The target was the regulator of ribonuclease activity B domain-containing protein.

Target sequence: MAPPRISGVDPVRLAEEMAADEEVLAELAANGDIAALARPIDVHFKGPRAAIEALADAAEGLGFDFIDFGEFEDGDWAADLQVESAVTREALRGLITRALEIEISHGVEFDGWGCEAETGA

Starting minibinder: MRRKLIRRIRLRSPNVSGRPYIYPSPELTIFVTPDPEDPDVVDVELYAYDDDERTLQRVIRRLKRRYGPDAEIEVEDVEQ

Here is the predicted structure of the unmutated complex.
Amino acid sequence: MAPPRISGVDPVRLAEEMAADEEVLAELAANGDIAALARPIDVHFKGPRAAIEALADAAEGLGFDFIDFGEFEDGDWAADLQVESAVTREALRGLITRALEIEISHGVEFDGWGCEAETGA
Amino acid sequence: MRRKLIRRIRLRSPNVSGRPYIYPSPELTIFVTPDPEDPDVVDVELYAYDDDERTLQRVIRRLKRRYGPDAEIEVEDVEQ
């Protein structure tokens, strides 16, 4: 079965996200990070309550661990997800592509990713 | 880097892991560095395009989620 690419992810947006992450990858490497090692990566979305609740319900089917969702003090809602992944450029391209697809399919905003440095020690 | 350092945050919690943590996002980047002298302390640098109180409060929520609701948080002026 051919992989679907009907999401409409903007390749310029993806390239901008990847370029912005280069500085983060450099900082991880300066702290001893081994990019190929899998580690937990926090992945966050924000948006309207109904969209965030629907995303939270769908998260495990989308391949993410569901951690929590909740309301920010300013009335926006957030979904806090997690996934095991390397931080090679190839792995991040895949992760960011998935996040941007979720923006489109669920009507939410990708609100960043985060991880600890993984040194293998 | 195109974003600017807008805040330094000192955070104390027993849940600090001793590893650096980095959080890039479309609007901001957070760098979390363990204090070499105090195992319960991290120093957090917040980089963003604008110095926005809403952004700071979202960061504080993320830090408390990561390190616990009782984390002691001190926000510092970056003009020093």

All structures and binding effects described here were computed, not measured.

## Design 1: Tyr21 and Arg65

Tryptophan in place of the binder's Tyr21, with tyrosine in place of Arg65, made predicted binding inferior to the reference (the best design so far, here the starting one). Tyr21 had hydrogen-bonded to target Asp42, and Arg65 had formed salt bridges with target Asp68 and Asp80. The variant could not be placed reliably, so the cause stayed unclear.

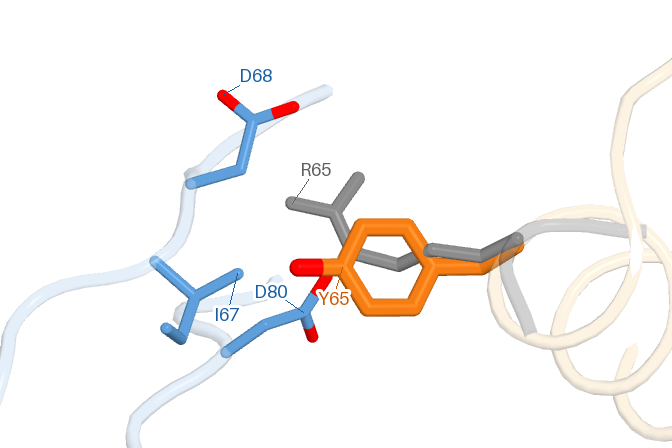
Tyrosine (orange) in place of Arg65 (gray), overlaid on the earlier pose, with target Ile67, Asp68 and Asp80 (blue). Only one of the repeated predictions is pictured each time, with dashes for its possible hydrogen bonds; the discussion ignores those that don't recur across predictions.

## Design 2: Pro24 and Thr55

With glycine in place of Pro24 and isoleucine in place of Thr55, the binder was predicted to perform far better, and became the reference. Gly24, in the second strand, gave up proline's packing but kept the backbone hydrogen bond to target Trp113. Position 55 had no lasting target contact. Removing the rigid ring may have eased strand pairing, though neither swap was tested alone.

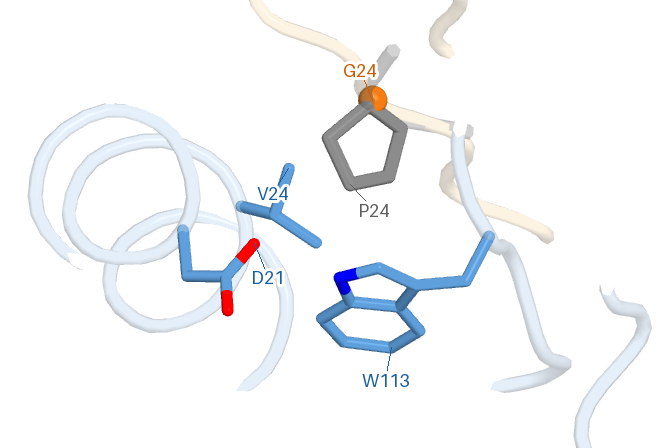
Glycine in place of Pro24, with target Asp21, Val24 and Trp113.

## Design 3: Pro20 and Gly24

Alanine in place of Pro20, with proline in place of Gly24, brought a loss in predicted affinity. Ala20 preserved the loop's contacts with target Asn31 and Ala117. Suspicion therefore fell on the returning proline, despite its renewed packing against target Val24 and Trp113.

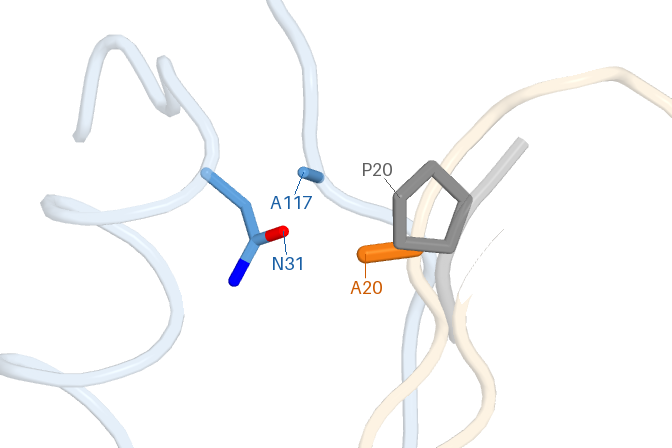
Alanine in place of Pro20, with target Asn31 and Ala117.

## Design 4: Tyr21 and Glu27

Glycine in place of Tyr21 and serine in place of Glu27 made modelled binding far inferior to the reference. Gly21 lost the hydrogen bond to target Asp42 and most packing along the target's strand, while Ser27 lost a salt bridge to target Lys46. Binder Tyr23 also shed contacts. Either swap could have been responsible.

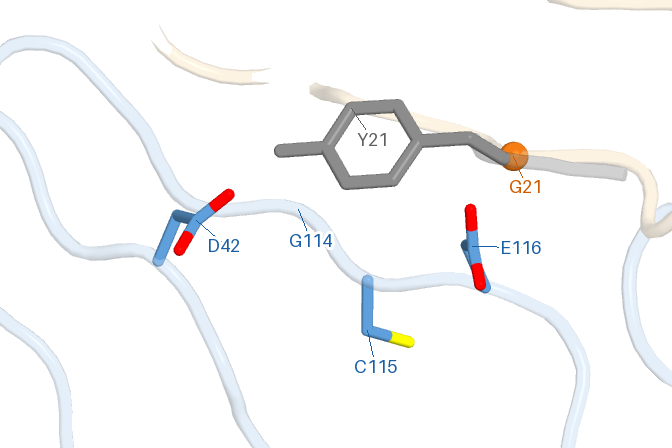
Glycine in place of Tyr21, with target Asp42, Gly114, Cys115 and Glu116.

## Design 5: Ile22

The form with valine in place of Ile22 performed better in prediction and became the reference. Both residues nestled against Val24, Glu27 and Leu28 of a target helix and bonded to the backbone of target Cys115. These contacts did not explain the gain; perhaps the smaller branched side chain fitted more comfortably.

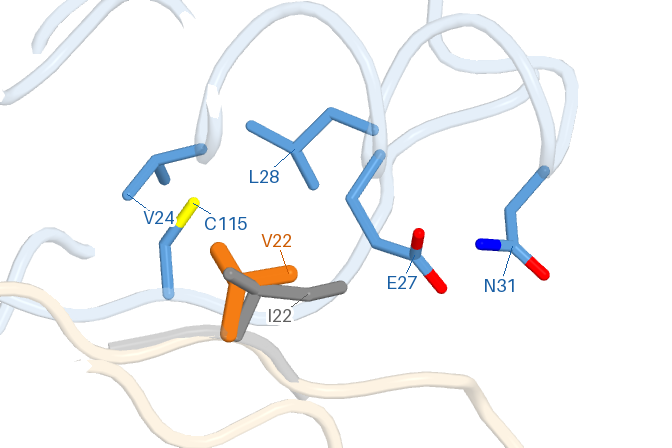
Valine in place of Ile22, with target Val24, Glu27, Leu28 and Cys115.

## Design 6: Arg66

Lysine in place of Arg66 gave essentially no change in computed affinity and was not kept. Arginine had reached from the binder's helix to target Asp42 and Glu116, whereas lysine only grazed Asp42. Those salt bridges seemed dispensable, at least while the positive charge remained.

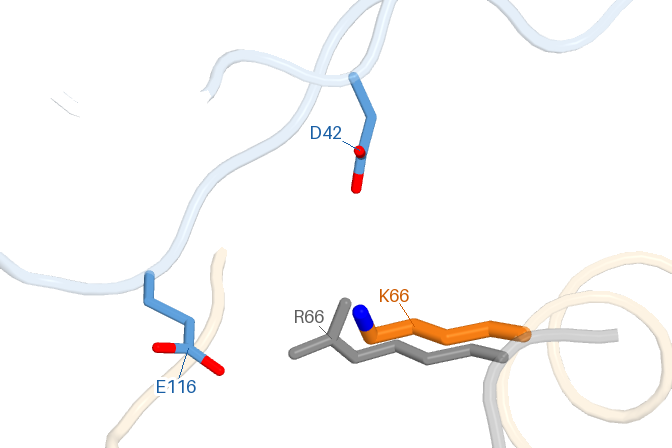
Lysine in place of Arg66, with target Asp42 and Glu116.

## Design 7: Val22 and Phe31

Lysine in place of Val22, with tyrosine in place of Phe31, left predicted binding far inferior to the reference. Tyr31 still leaned on target Glu27, but Lys22 lost contact with target Val24. A charged side chain probably suited this largely hydrophobic patch poorly, although the tyrosine could have contributed.

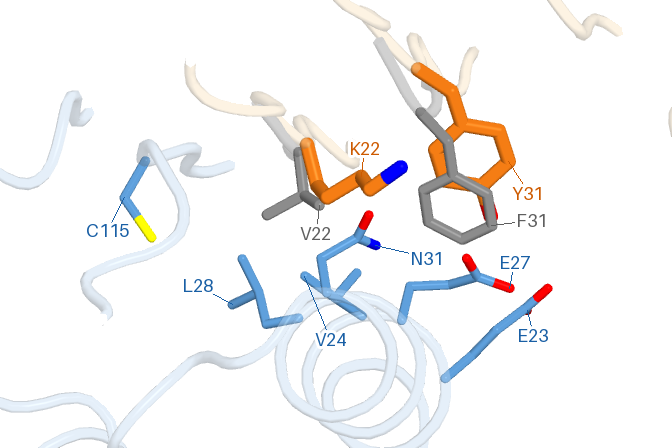
Lysine in place of Val22 and tyrosine in place of Phe31, with target Val24, Glu27 and Leu28.

## Design 8: Val22

With tryptophan in place of Val22, the binder was predicted to perform worse than the reference. Tryptophan retained valine's partners, but binder Phe31 lost its packing against target Glu27. The bulky ring may have crowded the site, suggesting that size mattered as well as hydrophobicity.

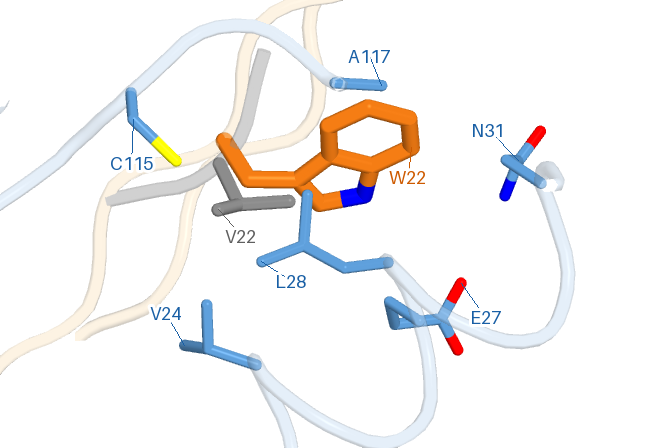
Tryptophan in place of Val22, with target Val24, Glu27 and Leu28.

## Design 9: Tyr21

Valine in place of Tyr21 left predicted affinity about the same and was set aside. Valine kept only the packing against target Glu116, while binder Tyr23 traded some of its own contacts for a hydrogen bond to target Asp42. That rearrangement may have compensated for the missing ring.

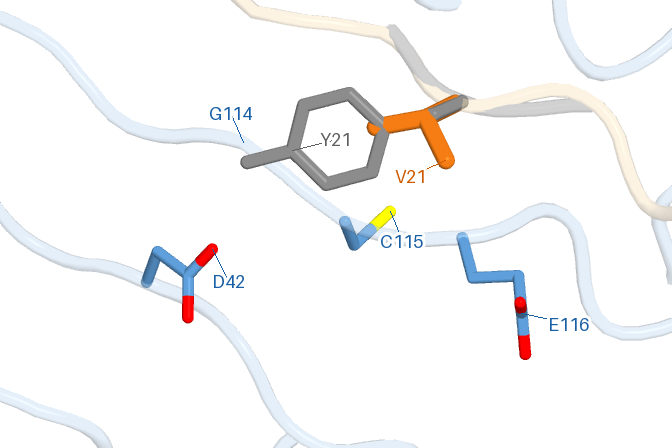
Valine in place of Tyr21, with target Asp42, Gly114, Cys115 and Glu116.

## Design 10: Arg66

Glutamate in place of Arg66 made computed binding inferior to the reference. Both salt bridges vanished, and a negative charge now sat beside target Asp42. Since lysine had lost those bridges harmlessly, repulsion was the likelier cause.

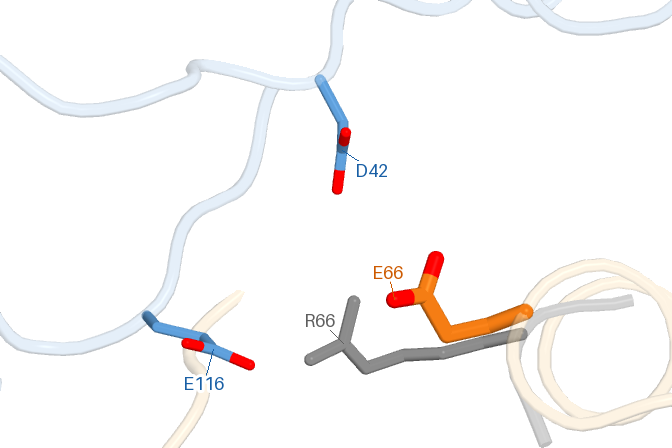
Glutamate in place of Arg66, with target Asp42 and Glu116.

## Design 11: Arg61 and Val75

The form with glutamate in place of Arg61 and threonine in place of Val75 was predicted to bind better, and both swaps entered the reference. Glu61 stayed against target Phe72 and exchanged a salt bridge to target Glu73 for packing and a hydrogen bond to its backbone, despite their like charges. Along the helix, binder Arg58 and Arg62 gained salt bridges to target Asp74 and Asp80, respectively, perhaps offsetting the repulsion. Position 75 had no persistent target contact, but its contribution could not be excluded.

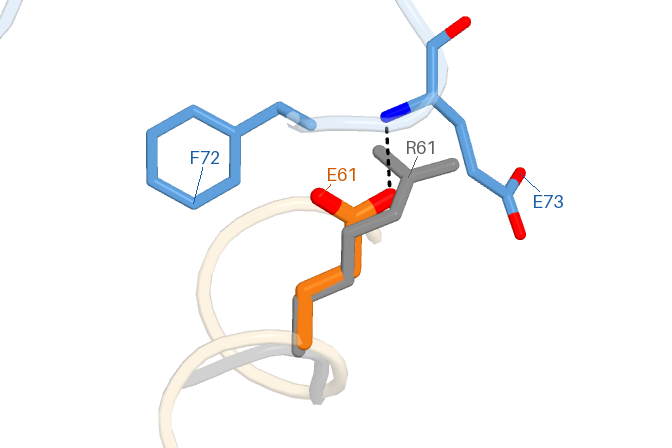
Glutamate in place of Arg61, with target Phe72 and Glu73.

## Design 12: Leu28

Phenylalanine in place of the binder's Leu28 produced a gain in predicted affinity and was carried forward. Neither residue, in the third strand, touched the target consistently. The effect was presumably indirect: binder Tyr23 gained a hydrogen bond to target His44 and binder Pro26 met target Phe110, although binder Gln57 lost its bond to target Glu73.

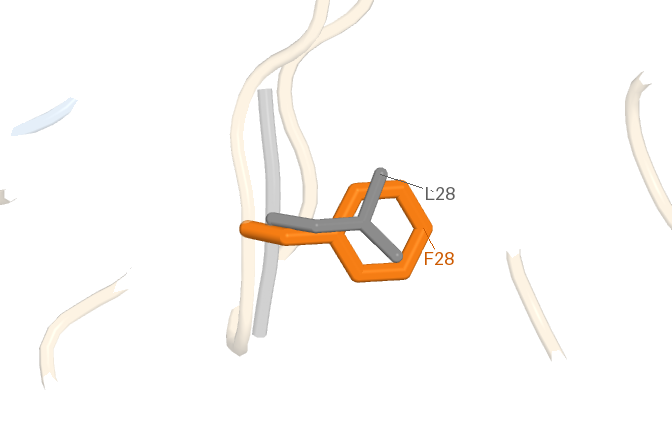
Phenylalanine in place of Leu28, with no target residue near enough to draw.

## Design 13: Arg19

Glutamate in place of Arg19 put modelled binding on par with the reference, which stayed unchanged. This loop residue still rested on target Glu116 but lost its salt bridges to target Glu116 and Glu118. Such pairs often contribute little when exposed to water, as these may have been.

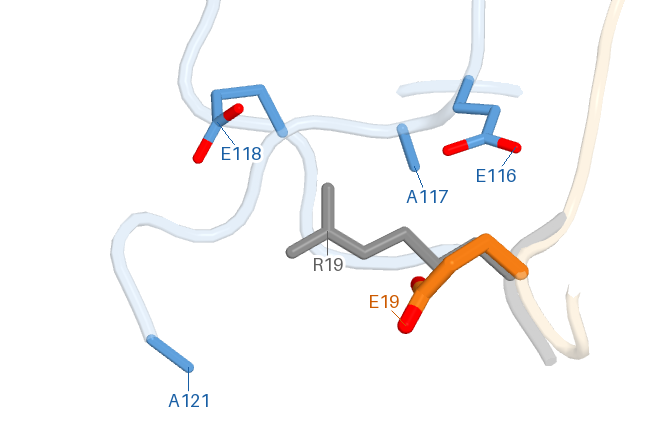
Glutamate in place of Arg19, with target Glu116, Ala117 and Glu118.

## Design 14: Pro26 and Arg62

With serine in place of Pro26 and phenylalanine in place of Arg62, the binder performed worse in prediction. Ser26 surrendered most of the loop's packing against target Glu17, Phe110 and Asp111. Phe62 still touched target His44, but could neither hydrogen-bond to it nor pair with target Asp80 and Asp111. Either loss might have mattered.

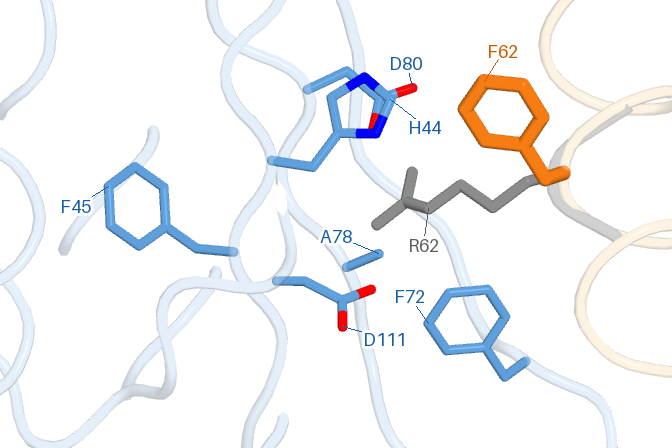
Phenylalanine in place of Arg62, with target His44, Phe72, Asp80 and Asp111.

## Design 15: Glu61

Glutamine in place of Glu61 brought no clear change in computed affinity, so glutamate stayed. Both lay against target Phe72 and Glu73 and bonded to the latter's backbone. Shape and hydrogen bonding apparently counted for more than negative charge.

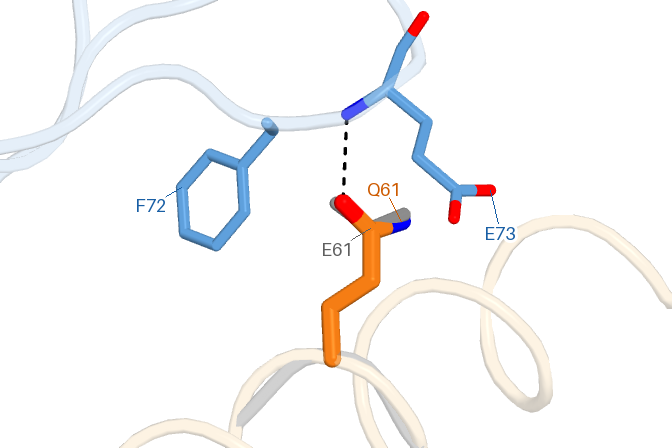
Glutamine in place of Glu61, with target Phe72 and Glu73.

## Design 16: Tyr23 and Ser25

Glycine in place of Tyr23, with threonine in place of Ser25, made predicted binding inferior to the reference. Tyrosine had covered target Gly112 through Gly114 and hydrogen-bonded to target His44 and the backbone of target Asp111. Glycine merely brushed the surface, and Thr25's closer packing against target Asp111 and Gly112 apparently could not compensate.

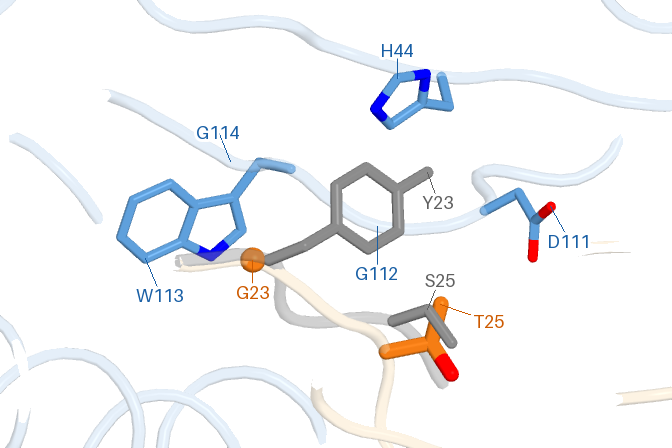
Glycine in place of Tyr23 and threonine in place of Ser25, with target His44 and Asp111 through Gly114.

## Design 17: Gly24

The form with serine in place of Gly24 was predicted to perform on a par with the reference and was not adopted. Serine kept the backbone bond to target Trp113, added packing there and hydrogen-bonded to target Asp21. The site seemed to tolerate a small side chain without rewarding its extra contacts.

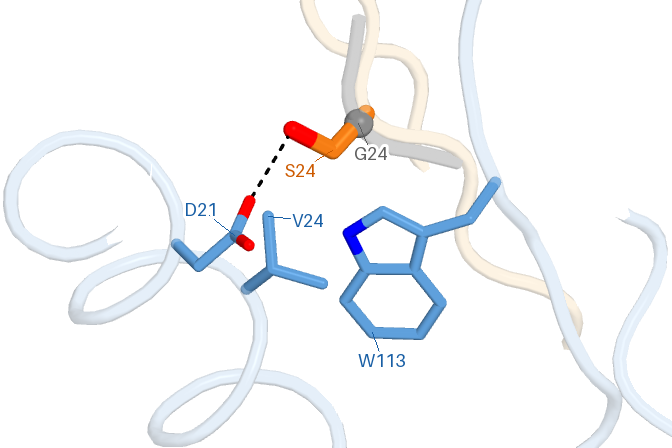
Serine in place of Gly24, with target Asp21, Val24 and Trp113.

## Design 18: Val22 and Glu61

Histidine in place of Val22 and asparagine in place of Glu61 caused a large loss in predicted affinity. His22 gained a hydrogen bond to target Asn31 but, like lysine, lost contact with target Val24. Asn61 still engaged target Phe72 and Glu73 through different hydrogen bonds, making position 22 the likelier, though unproven, cause.

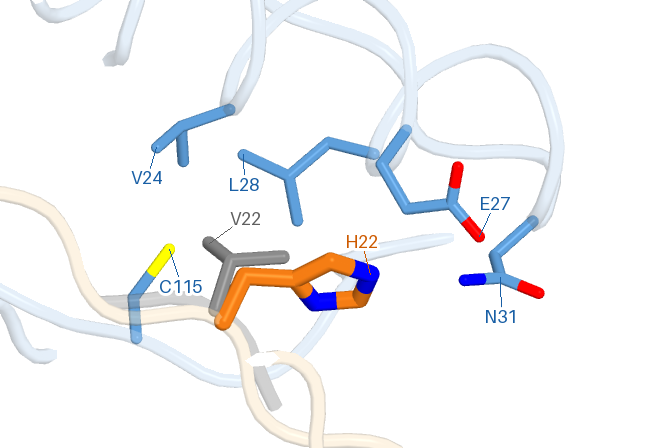
Histidine in place of Val22, with target Val24, Glu27, Leu28 and Asn31.

## Design 19: Arg62 and Arg65

Alanine in place of Arg62, with lysine in place of Arg65, left modelled binding inferior to the reference. Lys65 preserved the salt bridges to target Asp68 and Asp80, whereas Ala62 no longer reached target His44, Phe72, Asp80 or Asp111. Losing Arg62 was therefore the more plausible cause.

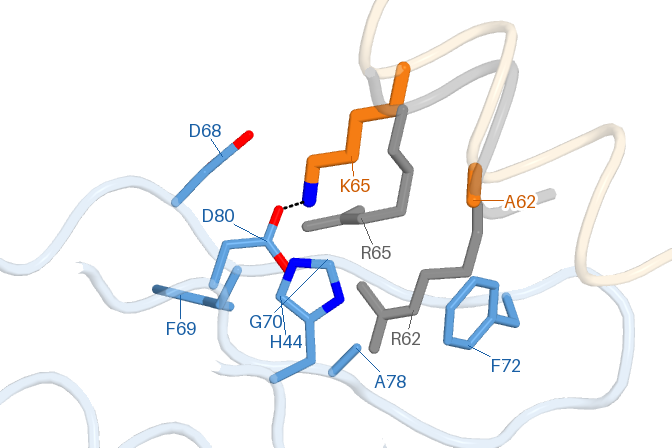
Alanine in place of Arg62 and lysine in place of Arg65, with target His44, Asp68, Phe72 and Asp80.

## What the predictions favored

Design 12 was the best overall, with far better predicted binding than the start. It carried Val22, Gly24, Phe28, Ile55, Glu61 and Thr75.

Final sequence: MRRKLIRRIRLRSPNVSGRPYVYGSPEFTIFVTPDPEDPDVVDVELYAYDDDERILQRVIERLKRRYGPDAEIETEDVEQ

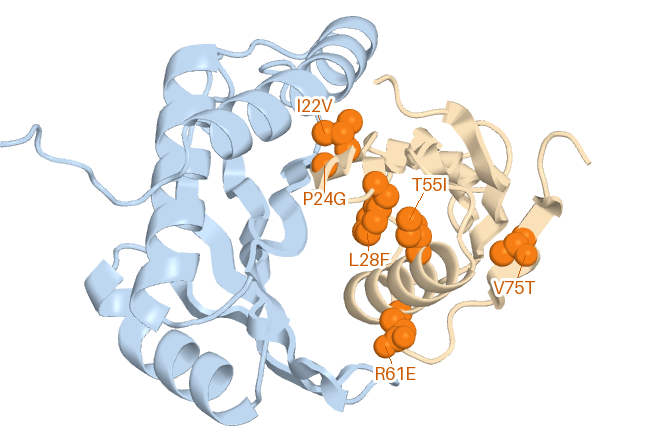
The final complex, with the target pale blue, the binder pale orange and the changed side chains as orange spheres.

The predictions favored a binder whose residues 20, 22 and 24 paired with the backbone of target Ala117, Cys115 and Trp113. Binder position 22 did best with compact, hydrophobic valine, and position 24 with glycine or serine. Tyrosine appeared valuable at 23, where its ring could lie over the target's glycines, while 21 accepted tyrosine or valine. Phenylalanine at 28 helped without direct contact.

On the binder's helix, the predictions favored arginine at 62 and arginine or lysine at 66, facing the target's aspartates, with glutamate or glutamine at 61. Positive charges at 58 and 65 also found acidic partners, though their value was never isolated.

The clearest things to avoid were bulk at binder position 22 and negative charge at 66. Paired swaps also argued, less directly, against polar residues at 22, proline at 24, glycine at 21 or 23, and removing Arg62.